Student: What surface does this minibinder cover on its target, the D,D-heptose 1,7-bisphosphate phosphatase from Candidatus Kaiserbacteria?

The target sequence is: MRARRITKKRKALFLDRDGVINRSAPKHEYVTRIEEFEFLPQTFDTLRRLKDAGYDFYVITNQAGVARGQATHDQMNTLHEYLATEFEREGLVLHGVYMCPHQDEDDCLCRKPKPGLLLQAMQEHELDPADVVFVGDRETDMQAAKAAGVRGILIPGEAGISVVLDKLLE

The starting binder is: MLDDLFFEYMRKVIRGELSPEEIERMLEELLEVARREGREKQARRIERALEEYRRLDGEDYKISFDEDGIMITRPRER

The predicted pose of the binder on its target:
Amino acid sequence: MRARRITKKRKALFLDRDGVINRSAPKHEYVTRIEEFEFLPQTFDTLRRLKDAGYDFYVITNQAGVARGQATHDQMNTLHEYLATEFEREGLVLHGVYMCPHQDEDDCLCRKPKPGLLLQAMQEHELDPADVVFVGDRETDMQAAKAAGVRGILIPGEAGISVVLDKLLE
Amino acid sequence: MLDDLFFEYMRKVIRGELSPEEIERMLEELLEVARREGREKQARRIERALEEYRRLDGEDYKISFDEDGIMITRPRER
């Protein structure tokens, strides 16, 4: 018996941030500071079960507050570093955060419903679209998933990912 | 339009569906469309990618892309 590396086929869970992992800010406001970032109930318990089922985790988020001058790149970097640290405290790995800082007027390639962030993540991590699922709380998330050729699952905003645990485990 | 063509090609890149000759044609087509549509930031990025692709001339390369367009780099850092 020679040491053949059995590379388990990993699944990838792409996650919107606001309304899926954390509580959304009020309308026309943005989550910009760590003290404002509130994880939704059962988030980490759910993610641990998904890790055990072979999922790797990526965040895909629009943050137009940057383009609108209500947040800075530094604030987002700090917040997303905090997010990765909290994953690690829970025994998880956050494999990537992909953020669009633009508003519609910026004519970018990355703002959902465009698939740019999803495609970028798949290219950088060598992910097969057939092994990717995107969970989001907005129709623009479903449109981005369709345009990227990956499965999309829509959840009610603020419901948290626990509501689709069984579907993701099938 | 540039966005639709860009995403169609990026899906093909992810799936490994393009030969080296087809990658050069992709970059040429994307550049032409970007210029015709006045997308100057994207056109500059695509032009640099095409130049690097041709400079490498069959050597190993990495295709990547971000919010501003496509990049061709060596697979090793530096």

Tutor: It covers a loop around target L109 and the helix carrying L119 and Q123, using its own first helix, first strand and nearby loops. Every residue we discuss numbered up to 78 is the binder's, and higher numbers are the target's. All structures and outcomes here are a computational model's view of the interface, not laboratory measurements.

Student: What does R11W do?

Tutor: The predicted effect is strongly negative. R11 hydrogen-bonds to the backbone of target A147. Tryptophan gives that up to lie against L119, P129, A148 and G149, while binder I14 and F65 lose some packing. The bulky ring may disturb its neighbors.

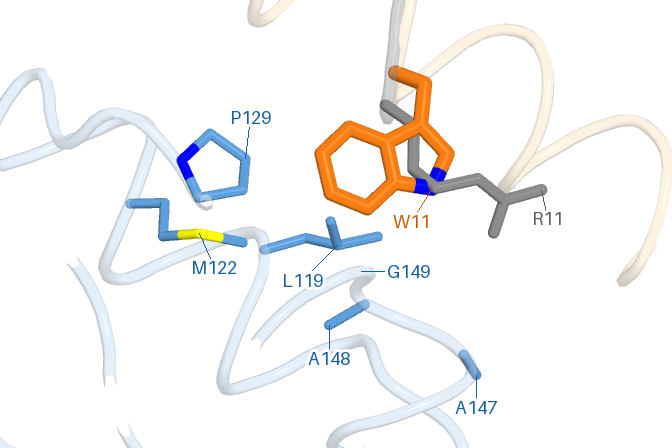
R11W near target L119, P129 and A147, with the old side chain gray, the new one orange and target residues blue. Throughout, dashed lines are the polar contacts of just the one model drawn; the text counts only contacts that most of the models share.

Student: What about F65L/G69W?

Tutor: Predicted binding is reduced relative to the start. F65 rests on target L119, Q120 and Q123. Leucine touches G116 and Q120 instead, with a backbone hydrogen bond to Q120, and W69 settles against L109. Poorer coverage of the target helix may outweigh the gains, though either mutation could be responsible.

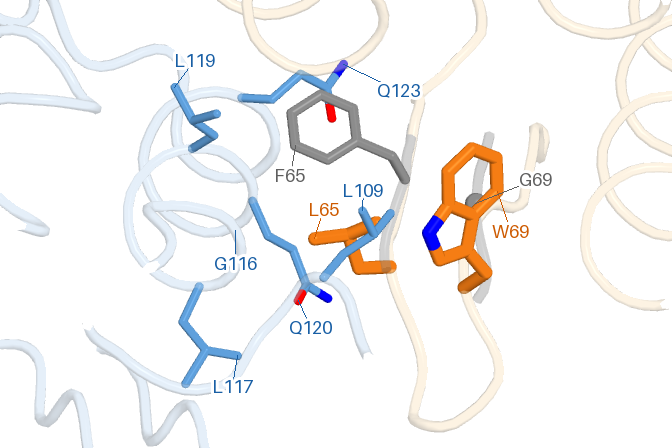
F65L/G69W with target L109, G116, L119, Q120 and Q123.

Student: How does F7M/D68M fare?

Tutor: It is expected to be a much weaker binder, and the model cannot place it reliably. In the starting design, F7 nestles among target L109, K114, P115, G116 and L119, whereas D68 only grazes L109. That makes losing the ring the likelier cause, but this pair cannot establish it.

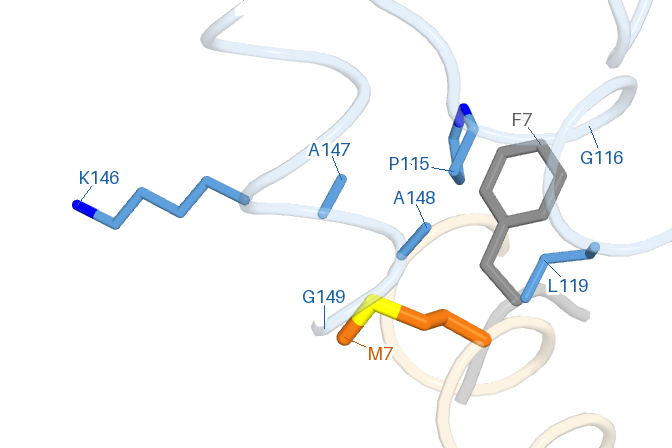
F7M with target P115, G116, L119 and A147.

Student: And F7L alone?

Tutor: That is computed to be highly unfavorable, again with no dependable binding geometry. Leucine is hydrophobic too, so the site seems to need the broad, flat shape of phenylalanine.

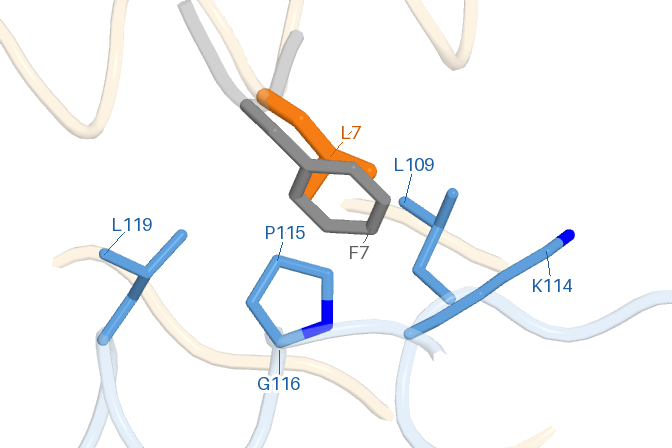
F7L among target L109, K114, P115, G116 and L119.

Student: What happens with F65I/D66M?

Tutor: Predicted binding is essentially unchanged, so the start remains the best design so far. I65 reaches the same target residues as F65, suggesting that a ring is optional here. M66 finds no lasting partner, and binder E67 loses touch with target H102.

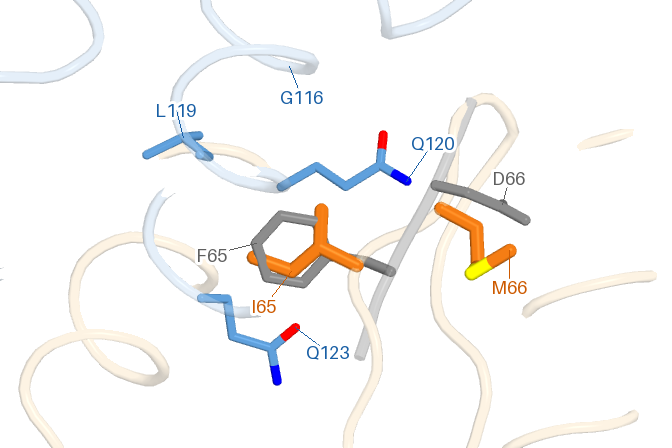
F65I/D66M beside target G116, L119, Q120 and Q123.

Student: What is the prediction for F6W/E67F?

Tutor: This mutant is far inferior by the score. Originally, F6 leans on target L109, while E67 touches H102 and C110 and shares a backbone hydrogen bond with L109. The larger rings may not fit, but the modelled placement is too uncertain to show which is at fault.

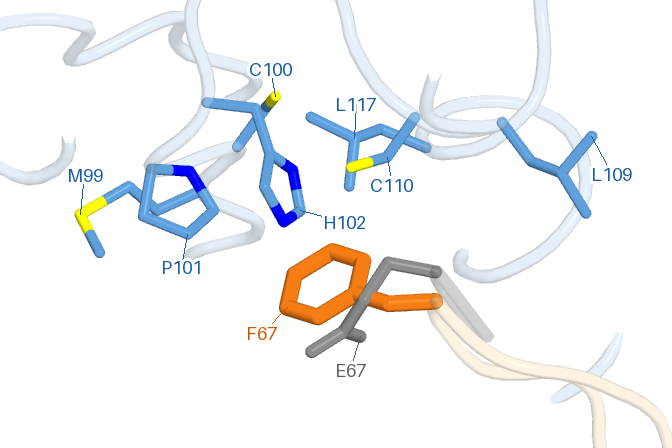
E67F near target H102, L109 and C110.

Student: And S64I/D68Y?

Tutor: The predicted effect is negative. Position 64 only brushes target Q123 with either side chain. Y68 adds a hydrogen bond to H102 and packing on C108, but binder I14 loses M122 and F65 loses L119. Gains in the loop may come at the expense of the fit along the target helix.

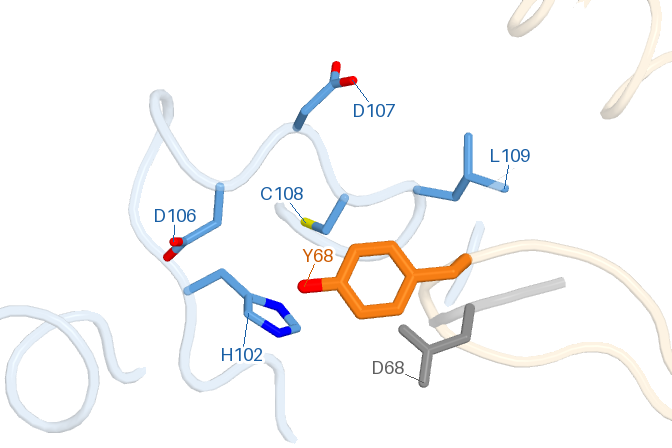
D68Y with target H102, D106, C108 and L109.

Student: What does F6I do?

Tutor: Predicted binding is improved, and this becomes the best design so far. Isoleucine sits against target L109 just as phenylalanine does, and binder F7 loses its contact with G116. A compact, branched side chain may suit L109 better, though the contacts alone don't explain the gain.

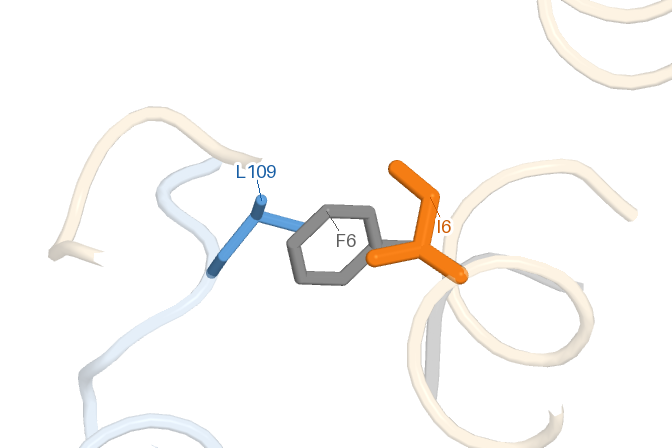
F6I next to target L109.

Student: With I6 in place, what about I14V/I63V?

Tutor: That is expected to be a stronger binder, so both mutations are carried forward. V14 still touches target L119, M122, Q123 and P129, and V63 keeps the backbone hydrogen bond to Q123. Binder R15 now reaches P129, while F7 leaves L119. Trimming the side chains may let the binder settle differently, but neither valine can be credited alone.

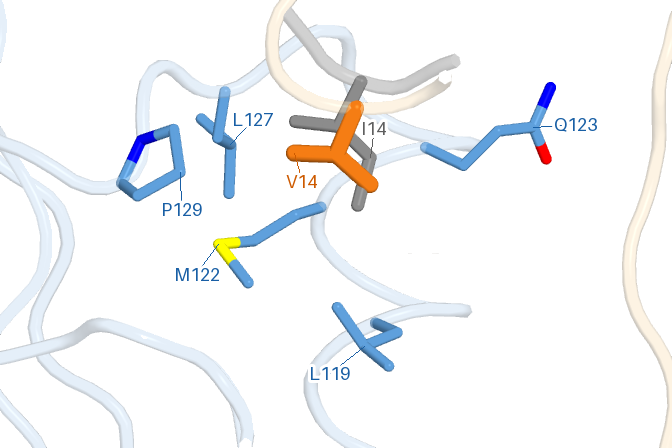
I14V among target L119, M122, Q123 and P129.

Student: How does F7M by itself fare on that background?

Tutor: Predicted binding is sharply reduced. Methionine retains target L109 and P115 but misses K114, while binder M10 loses L119 and F65 loses Q123. As with leucine, a nonpolar chain seems a poor substitute for this rigid ring.

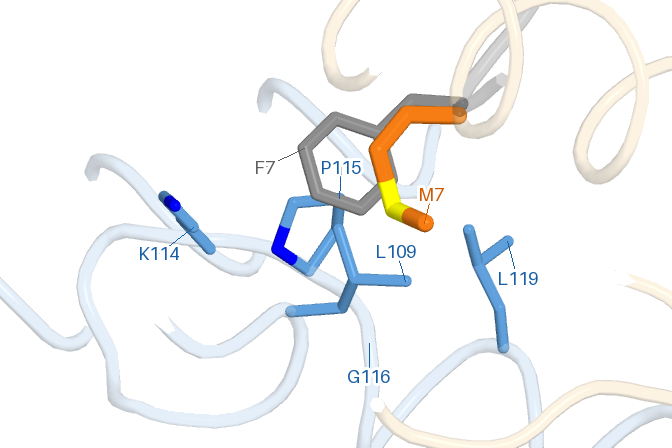
F7M with target L109, K114 and P115.

Student: What about I6W?

Tutor: It is computed to be very unfavorable. Tryptophan still contacts target L109, but the backbone hydrogen bond between binder E67 and L109 disappears, as does M10's contact with L119. Isoleucine outranks both phenylalanine and tryptophan here, which suggests that extra bulk interferes with the fit around L109.

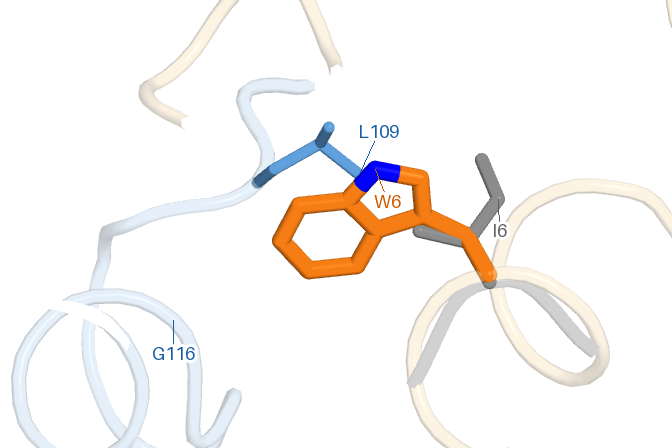
I6W beside target L109 and G116.

Student: What comes of D3K/T73P?

Tutor: The predicted effect is large and negative. D3 forms a salt bridge with target K114 while sitting near the like-charged D107. Lysine reverses this, pairing with D107 and hydrogen-bonding to its backbone, but approaching the positive K114. Binder E67 also loses its hold on H102, L109 and C110. Position 73 has no stable target contact, yet proline could distort its strand, so the charge swap may not be the whole cause.

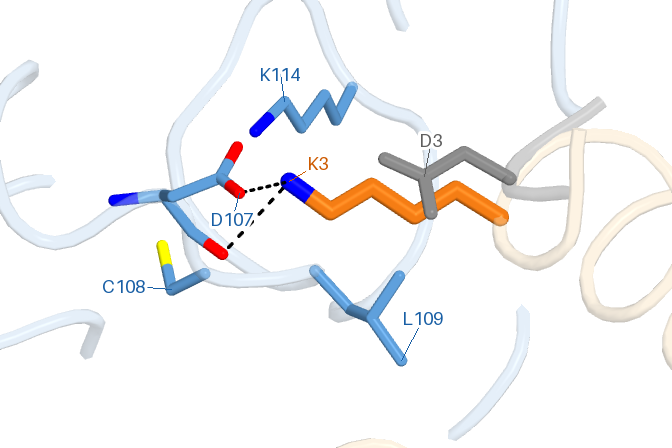
D3K near target D107, L109 and K114.

Student: And V14I/F65M?

Tutor: The mutant is about level by the score, so V14 and F65 stay. I14 touches the same target residues as valine, and M65 keeps L119 and Q120 while exchanging Q123 for L109. Both positions seem to allow some hydrophobic variation, unless opposing effects cancel.

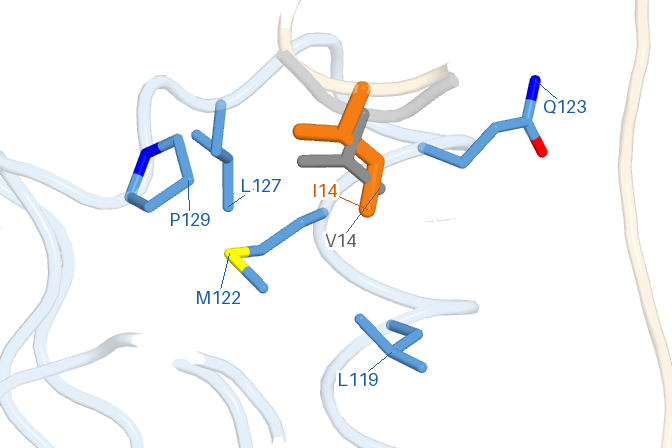
V14I with target L119, M122, Q123 and P129.

Student: What does F7K/E8K do?

Tutor: It is expected to be a far weaker binder, and no trustworthy bound arrangement emerges. E8 has no persistent target contact to lose, whereas F7K puts a charge where the ring meets L109, K114 and P115. Replacing that ring is the probable cause, in line with the other F7 mutants.

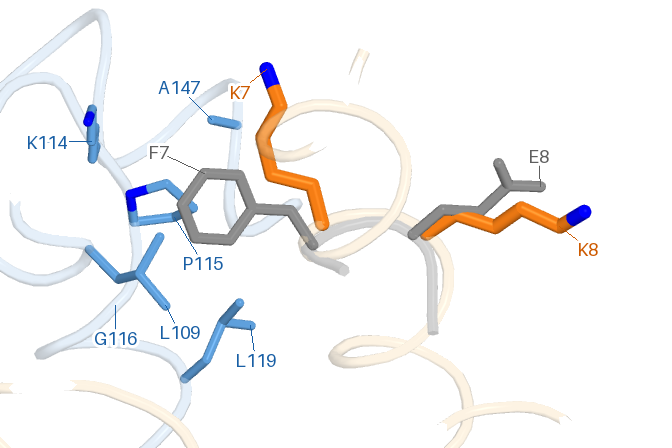
F7K/E8K near target L109, K114, P115 and A147.

Student: How about M10F/G16Q?

Tutor: Predicted binding is greatly reduced. F10 keeps methionine's contact with target L119 and adds Q123, but binder F65 moves off L119, Q120 and Q123 onto L109 and G116. The two rings may compete for space. Q16 makes no regular contact with the target, though replacing a loop glycine could also strain the binder.

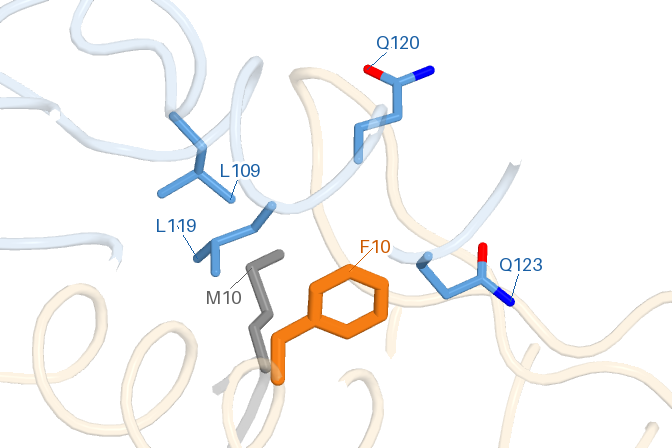
M10F with target L109, L119, Q120 and Q123.

Student: And E67A/D68W?

Tutor: The pair is computed to be favorable, and both mutations are kept. A67 gives up target H102 but retains C110 and the backbone hydrogen bond with L109. Where D68 merely skims L109, W68 spreads over H102, D106 and C108. The broad ring may cover this loop better, and removing negative charges near D106 and D107 may help, but the two contributions cannot be separated.

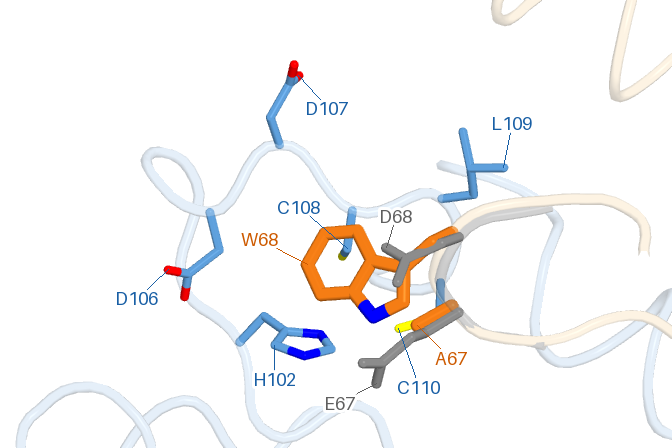
E67A/D68W with target H102, D106, C108, L109 and C110.

Student: Which design is best overall?

Tutor: The one carrying F6I/I14V/I63V/E67A/D68W. It is far superior to the start by the score, and its interface is predicted with confidence.

Its sequence is: MLDDLIFEYMRKVVRGELSPEEIERMLEELLEVARREGREKQARRIERALEEYRRLDGEDYKVSFDAWGIMITRPRER

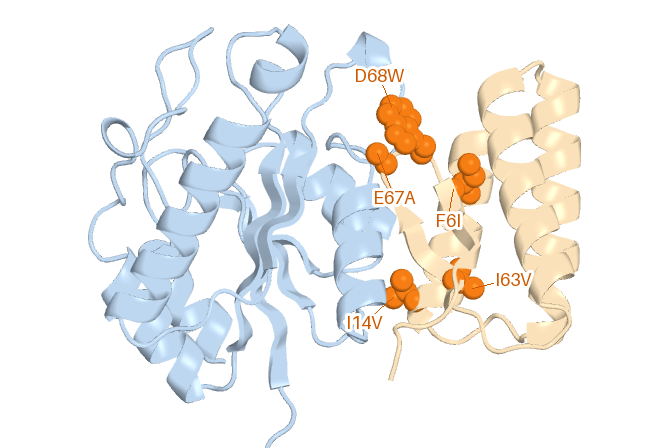
The whole final complex, with the target pale blue, the binder pale orange and side chains that differ from the start as orange spheres.

Student: So what does this target want from a binder?

Tutor: The predictions favor phenylalanine at binder position 7, against target L109, K114 and P115, with a compact isoleucine at 6 beside L109. Along the target helix they favor hydrophobic side chains: methionine at 10, valine at 14 together with valine at 63, and phenylalanine at 65, where isoleucine or methionine also appears tolerable. At the target loop, they favor a small alanine at 67 paired with a broad tryptophan at 68.

The preferred design also keeps its polar links: salt bridges from D3 to target K114 and from R39 to D107, R11's hydrogen bond to A147, and backbone hydrogen bonds from 63 to Q123 and from 67 to L109.

The predictions argue against replacing F7 or putting tryptophan at 6 or 11. From paired mutations, and so less certainly, they also discourage a ring at 10, lysine at 3 and proline at 73. Added bulk seems worthwhile only where it leaves the rest of the interface in place.